Mutating a nanobody against a DUF6504 protein

The target is a DUF6504 domain-containing protein from the Microgenomates group.

Target sequence: MYEEINERVTVVAVFKNGHALPYLFNWRGRKYRVEEVNLEHEERRGDELLFCYSISAGGNAYELSFNNRHLVWTLERVWQ

Starting nanobody, numbered sequentially: QVQLQESGGGLVQPGGSLRLSCAASGRIPSSYGMSWFRQAPGKEREFVAVASRSGGGTFYADSVQGRFTVSRDDAKNTVYLQMNSLKPEDTAVYYCAIGRFGRKEKYMEYWGQGTQVTVSA

In silico complex, binder last:
């Protein structure tokens, strides 16, 4: 059961070997620690490439996306 | 609706190899992972491996790391599990599953009916 969110979020990410890994994100004034990355994939939206991460934080699941062109992170979906 | 069909199960000797396939009917969103789970008699179903869409990653349970390889052919909507160096403890019904959040059973949205793998001494 997913809720679509589609909100800009602030993410602390680690870049290693040319690869971004999200570590913390701030959503609606709360900080969430990324406990586990469950899936990664790339998604093309028009001319843009998004780097997408399915992650666990605090017993819930979240999908984050990173737009490499605009250098922004979005919280796409939350499992509740 | 997506339907999943596993194939390739069977009886194999310890140390042998087996390749499982799972074909999905219908459209799979690009954000979905294709996963393998297994359930041995008397045990809970456990995660084995997941393949993200092309360009993403693969993830494995510790018990199969280095022995099993998951891959997928996105054009055919098919995920494969190459199982090498099989052990009797790998004996189980293997299930194909898909979902957005991978790795854990509670995140899977569609399941196959399973295929039996038996590794007999």
């Amino acid at each position: 059961m997913y809720e679509e969110i589609n909100e800009r979020v602030t993410v602390v990410a680690v870049f290693k070997n040319g690869h971004a890994l999200p570590y913390l994100f701030n959503w609606r004034g709360r900080k969430y620690r990324v406990e586990e990355v469950n899936l990664e994939h790339e998604e093309r939206r028009g001319d843009e490439l998004l780097f997408c991460y399915s992650i666990s934080a605090g017993g819930n699941a979240y999908e984050l996306s990173f737009n490499n062109r605009h250098l922004v992170w979005t919280l796409e979906r939350v499992w509740q | 609706q997506v339907q999943l069909q596993e194939s390739g199960g069977g009886l194999v000797q310890p140390g042998g190899s087996l390749r499982l396939s799972c074909a999905a009917s219908g459209r799979i969103p690009s954000s979905y992972g294709m996963s393998w789970f297994r359930q041995a008699p008397g045990k809970e179903r456990e995660f084995v491996a997941v393949a993200s869409r092309s360009g993403g990653g693969t993830f494995y349970a510790d018990s199969v790391q280095g022995r099993f390889t998951v891959s997928r052919d996105d054009a055919k909507n098919t995920v494969y599990l190459q199982m090498n160096s099989l052990k009797p403890e790998d004996t189980a019904v293997y299930y194909c599953a898909i979902g957005r959040f991978g790795r854990k059973e509670k995140y899977m949205e569609y399941w196959g009916q399973g295929t039996q793998v038996t590794v007999s001494a």

Every structure and binding outcome here comes from prediction, and none has been measured.

Q: What does G102V, in the binder's CDR3, do to the starting design?

A: It is predicted to weaken binding, so glycine stays. Gly102 only grazes the target's Asn38 and Leu39, and with valine the binder cannot be placed reliably. There may be too little room for a side chain.

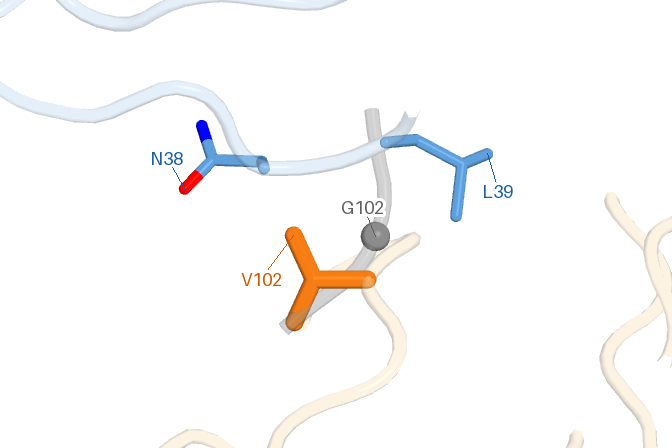
G102V beside target Asn38 and Leu39, with the old residue gray, the new one orange and the target blue. These views use one predicted model apiece and draw its polar contacts as dashes; the text counts only contacts that most of the models share.

Q: How does F101H, next door in CDR3, fare?

A: It comes out about level in the prediction and is not adopted. Phe101 nestles among target Tyr2, Ser54, Ala61, Tyr62, Glu63 and Trp79, and its backbone hydrogen-bonds to Ser54. Histidine's flat ring may fill much the same space, though this variant's pose is uncertain.

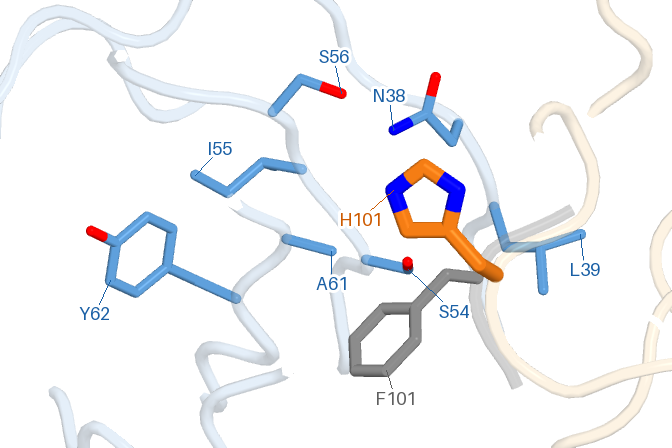
F101H among target residues including Ser54, Ala61 and Tyr62.

Q: What about S52V in CDR2 together with F101D?

A: The pair is inferior by the score and is dropped. Valine lacks the hydroxyl through which binder Ser52 bonds to the backbone of target Glu40, while aspartate puts a negative charge in a partly aromatic site near target Glu63. Either could be responsible, and no dependable structure emerges.

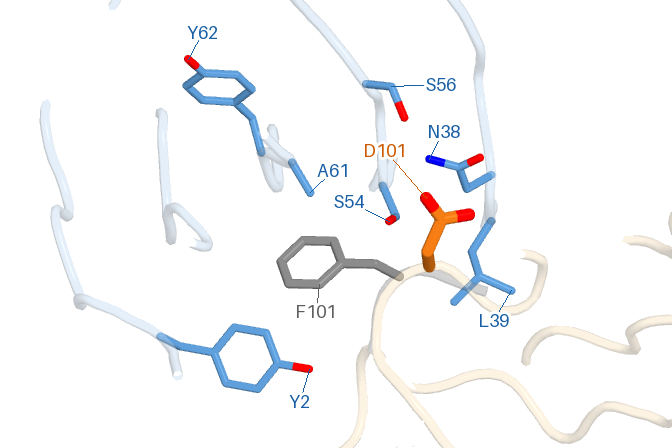
F101D, overlaid on the earlier pose, near target Tyr2, Ser54, Ala61 and Tyr62.

Q: What follows from Y107W in CDR3?

A: It is predicted to strengthen binding and becomes the working design, the base for further mutations. Trp107 rests against target Ala61 and Trp79, just as Tyr107 does. Since the partners are unchanged, the larger ring probably covers this nonpolar patch more fully.

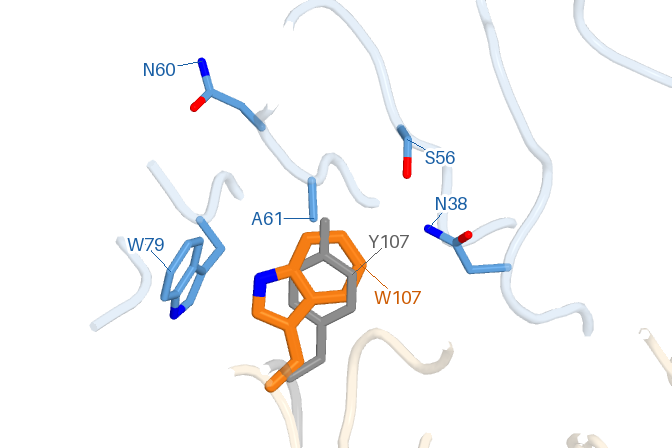
Y107W with target Asn60, Ala61 and Trp79.

Q: How do S31H and G33D, both in CDR1, compare with the working design?

A: They come out far behind in the prediction and are discarded. Binder Ser31 brushes target Leu39 and His41, and Gly33 just reaches Leu39. The variant has no trustworthy pose. A carboxylate beside the greasy leucine could be costly, but the histidine may share the blame.

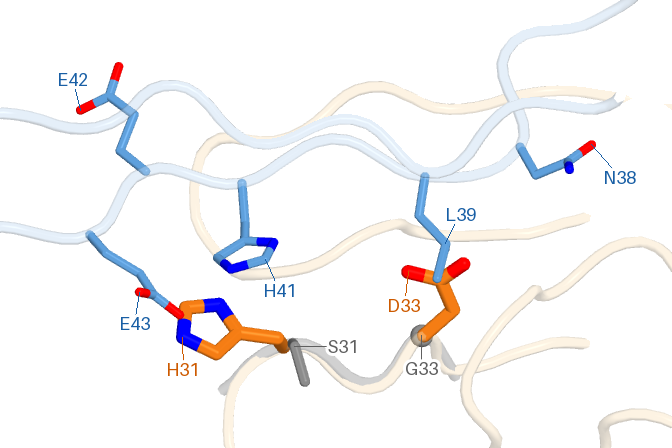
S31H and G33D, overlaid on the earlier pose, near target Leu39, His41 and Glu43.

Q: What happens with G102I in CDR3?

A: It is predicted to be highly damaging, and Gly102 remains. As with valine, the binder finds no clear placement. Both side chains branch close to the backbone, so they may crowd target Asn38 and Leu39 or prevent a loop shape that glycine allows.

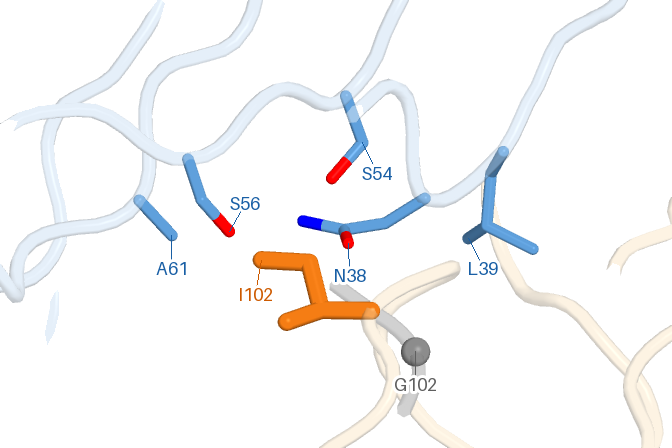
G102I, overlaid on the earlier pose, beside target Asn38 and Leu39.

Q: What does G33F do on its own in CDR1?

A: It is predicted to weaken binding greatly and is rejected. A phenyl ring might seem a good partner for nearby target Leu39, yet no convincing complex forms. Both an acidic and a nonpolar replacement of Gly33 now appear in poor variants, which suggests a shortage of space.

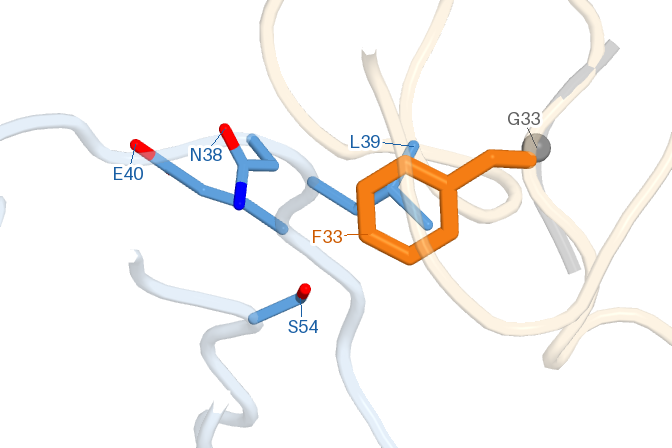
G33F, overlaid on the earlier pose, near target Asn38, Leu39 and Glu40.

Q: How does G56K in CDR2 fare alongside F101L in CDR3?

A: This step is far inferior by the score, and neither mutation is kept. Binder Gly56 lies at the fringe of target Glu40, where lysine could in principle pair with the acid. Leucine gives up the flat ring lying against target Tyr2, Ala61, Glu63 and Trp79. The pose is unresolved, and the two effects cannot be separated.

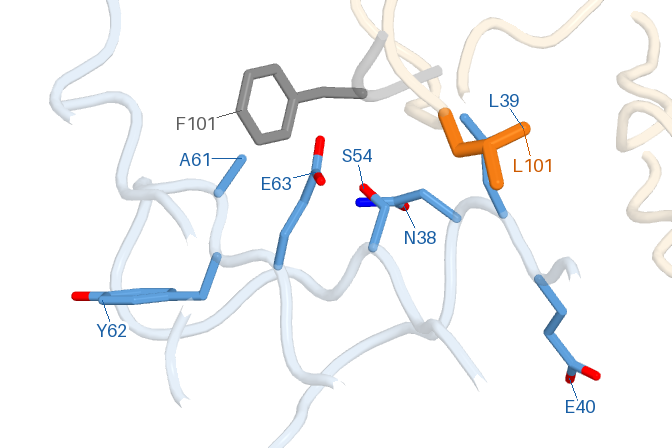
F101L, overlaid on the earlier pose, with target Ser54, Ala61 and Glu63.

Q: What if F101L is paired instead with R103Q, also in CDR3?

A: Predicted binding weakens sharply, so the working design stands. Binder Arg103 forms a salt bridge with target Glu36 and hydrogen-bonds to Asn38 and the Val37 backbone. The shorter, neutral glutamine cannot supply that charge pairing. Still, the variant's placement is unsure, and Leu101, shared with the previous step, is also a suspect.

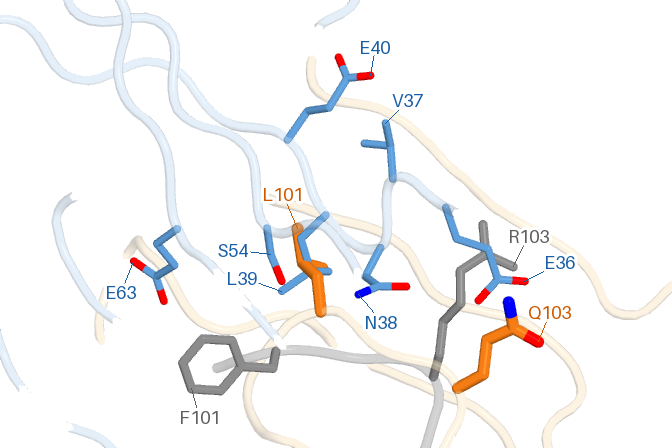
F101L and R103Q, overlaid on the earlier pose, near target Glu36, Asn38 and Ser54.

Q: What is the effect of W107V in CDR3?

A: It is predicted to be very damaging, and Trp107 is retained. No firm pose is found, but valine is probably too short to cover target Ala61 and Trp79. The order of tryptophan, then tyrosine, with valine far below tryptophan, fits a patch that rewards a broad ring.

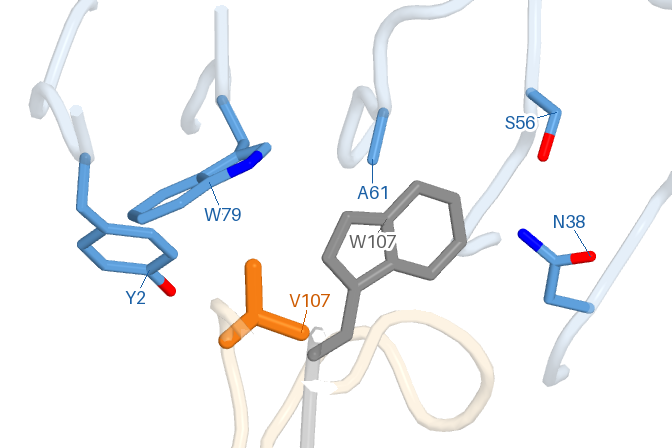
W107V with target Tyr2, Ala61 and Trp79.

Q: What comes of S31R in CDR1 plus G57R in CDR2?

A: The pair is predicted to be advantageous, and both join the working design. Where serine makes only glancing contact, Arg31 lies along target His41, bonds to it through the backbone, and forms salt bridges with Glu43, Glu63 and Glu76. These acids presumably offset repulsion from the target's nearby Arg45 and Arg77.

Binder Arg57 turns a faint contact with target Glu40 into a salt bridge and also meets His19, while binder Arg100 loses touch with target Tyr2. Both new arginines suit this acidic surface, and this step cannot divide the credit.

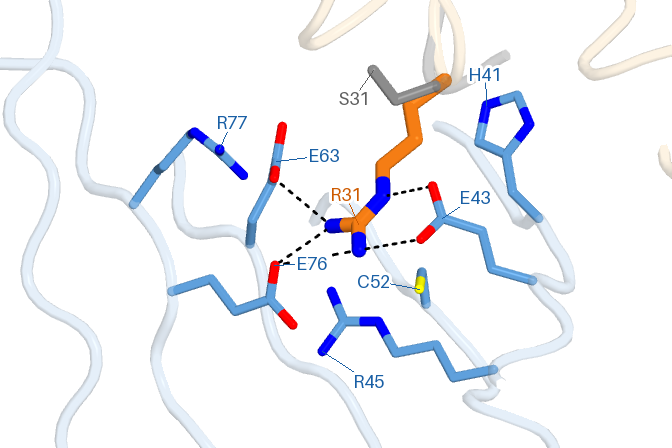
S31R with target His41, Glu43, Glu63 and Glu76.

Q: How do R103Y and K106Y in CDR3 perform?

A: They fall far behind in the prediction and are set aside. Binder Lys106 hydrogen-bonds to the backbone of target Gly59 and leans on Trp79, while Arg103 engages Glu36, Val37 and Asn38. Stiff, neutral rings probably cannot mimic these flexible, charged side chains, although no reliable structure shows which change matters.

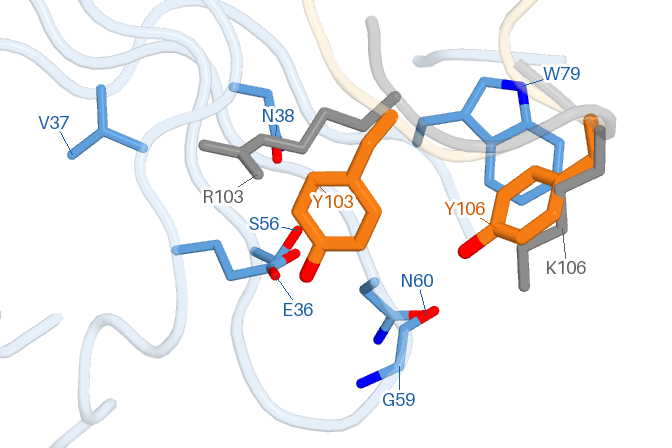
R103Y and K106Y, overlaid on the earlier pose, near target Glu36, Asn38, Gly59 and Trp79.

Q: What does R31N do in CDR1?

A: It is predicted to weaken binding, so Arg31 stays. Asn31 only skims target Leu39, His41 and Glu63, and the salt bridges from this position vanish. A new hydrogen bond from binder Arg57 to target His19 does not make up the difference. This single mutation suggests that arginine's reach and charge matter here in their own right.

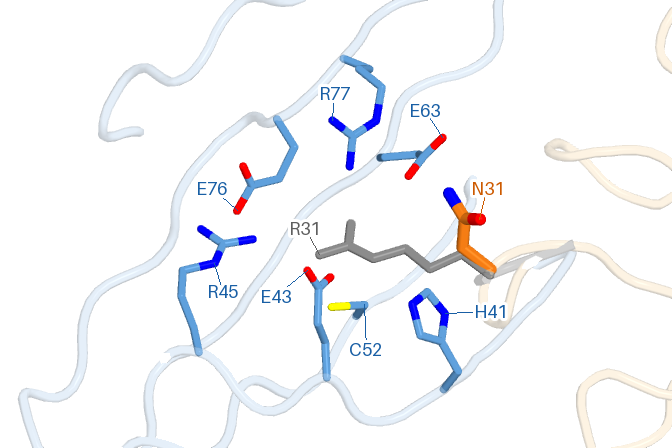
R31N with target His41, Glu43, Glu63 and Glu76.

Q: What results from S52R and F59Y, both in CDR2?

A: The combination is far inferior by the score and is not carried forward. Arginine replaces the small serine bonded to the target's Glu40 backbone, and tyrosine adds a hydroxyl to a ring seated against target Val37, Asn38 and Leu39. Either might crowd that strand, but the binder's position is too uncertain to tell.

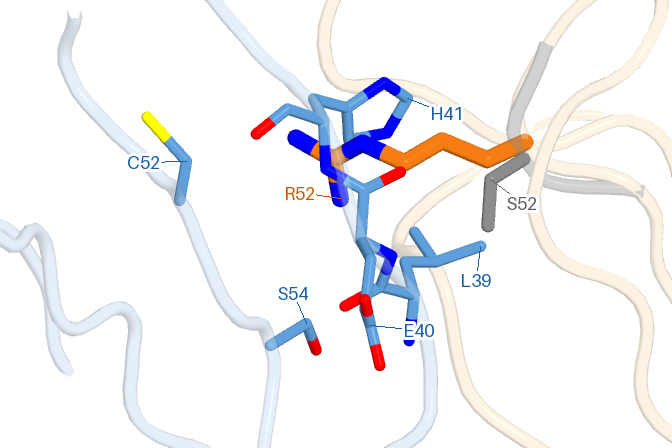
S52R, overlaid on the earlier pose, near target Leu39, Glu40 and His41.

Q: How does R53W in CDR2 turn out?

A: It comes out ahead in the prediction and enters the working design. Arg53 hardly reaches target Glu42, whereas Trp53 lies against His41 and Glu43. Binder Arg57 also gains a backbone-to-backbone hydrogen bond with target Glu40, though Arg31 loses contact with target Cys52 and Arg103 its hydrogen bond to target Asn38. A ring that covers the strand seems worth more than a charge left unpaired.

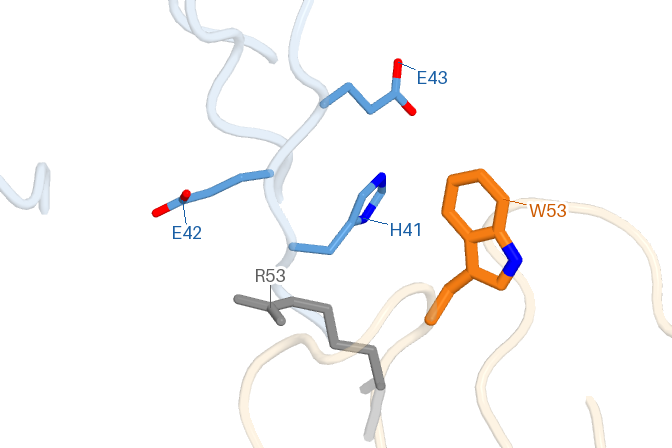
R53W with target His41, Glu42 and Glu43.

Q: What about R31S in CDR1 combined with R100K in CDR3?

A: This step is predicted to be severely damaging, and both arginines are kept. Ser31 still touches target His41 but forms no salt bridges. Lys100 loses arginine's salt bridge to target Glu63 while remaining near the like-charged Arg77.

Binder Val50 also parts from target Leu39, and Trp53 from His41 and Glu43. New contacts, from binder Ser52 to target His41 and binder Ser54 to the target's Glu42 backbone, do not compensate. Lost charge pairing is a likely cause, with each mutation's share unknown.

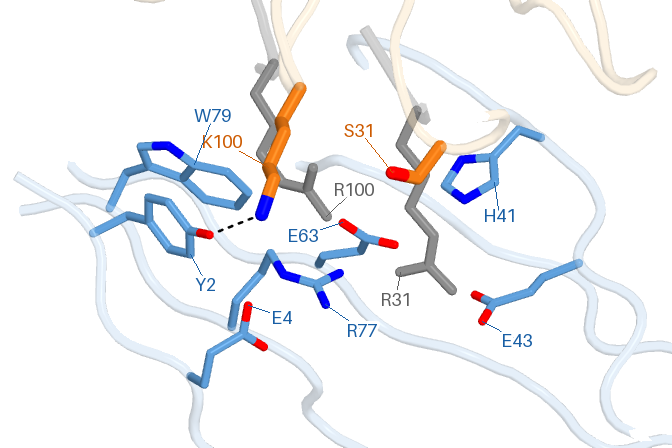
R100K and R31S with target Tyr2, His41, Glu43, Glu63 and Arg77.

Q: What does F101H do in the present working design when joined by E109D, also in CDR3?

A: The pair is superior by the score, and both are adopted. His101 keeps the ring contacts with target Ala61 and Trp79, gives up Tyr2 and Glu63, and settles against Asn38 and Ser54, with a side-chain hydrogen bond to that serine. Binder Arg57 gains contact and a hydrogen bond with target His19, Arg100 trades packing against target Arg77 for Trp79, and Arg103 loses its salt bridge to target Glu36.

A polar ring plausibly suits this partly polar site. However, F101H alone makes no clear difference in the starting design, so the gain may depend on the intervening mutations or on Asp109. Position 109 has no lasting target contact before or after, so the contacts do not explain its role.

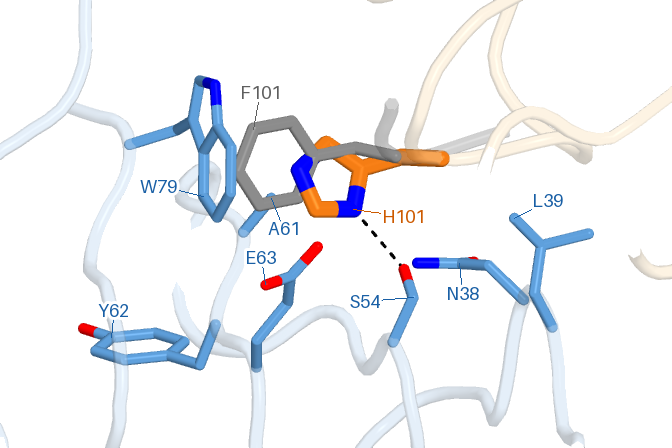
F101H with target Asn38, Ser54, Ala61 and Trp79.

Q: How does G102R in CDR3 fare?

A: It is predicted to weaken binding greatly, and the working design is unchanged. The variant yields no credible pose. Valine, isoleucine and arginine all do poorly beside target Asn38 and Leu39, which points to a need for glycine's small size or backbone freedom, whatever the replacement's charge.

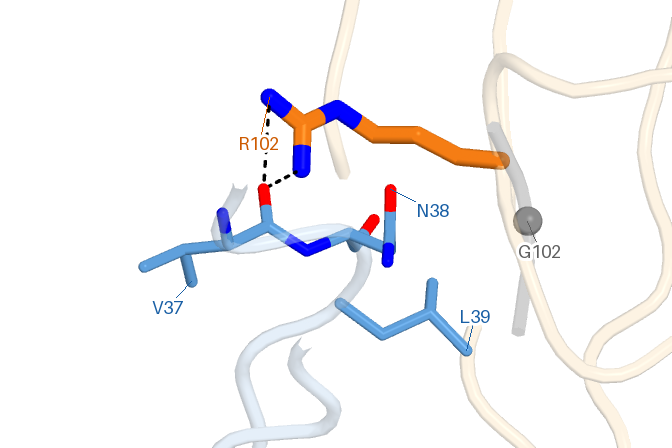
G102R with target Val37, Asn38 and Leu39.

The best design overall carries S31R, R53W, G57R, F101H, Y107W and E109D. It comes out far ahead of the start in the prediction, with a confidently modelled interface.

Final sequence: QVQLQESGGGLVQPGGSLRLSCAASGRIPSRYGMSWFRQAPGKEREFVAVASWSGGRTFYADSVQGRFTVSRDDAKNTVYLQMNSLKPEDTAVYYCAIGRHGRKEKWMDYWGQGTQVTVSA

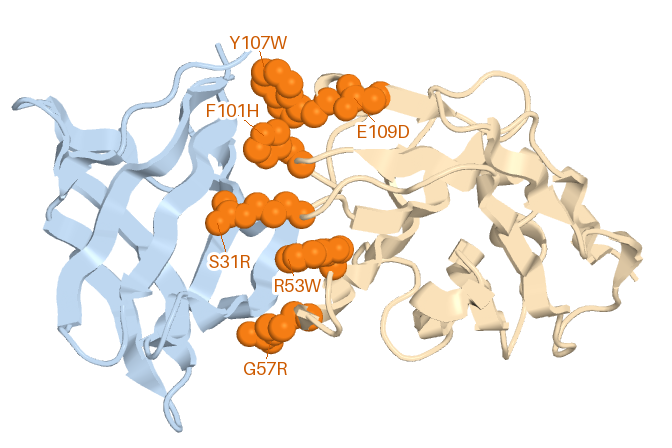
The whole final complex, with the target pale blue, the binder pale orange and the side chains that differ from the start as orange spheres.

The predictions favor long, positive side chains where they can reach the target's acids: binder Arg31 for Glu43, Glu63 and Glu76, Arg57 for Glu40, and Arg100 for Glu63. In the final model, binder Lys104 pairs with target Glu36, while Arg103 and Lys106 bond to the target backbone at Val37 and Gly59.

They also favor rings: binder Trp107 over target Ala61 and Trp79, Trp53 over His41 and Glu43, and histidine or phenylalanine at 101 beside target Ser54. Binder Val50, Ser52 and Phe59 gather around target Leu39, with the small serine bonding to the Glu40 backbone, though none of these is tested alone.

The predictions argue against adding side chains at binder Gly33 or Gly102, shrinking Trp107, or shortening Arg31. Evidence from paired mutations also discourages removing the ring at 101 or replacing Ser52, Arg100 or Arg103. Even on this acidic target, positive charge appears to help only where it has room and a partner within reach.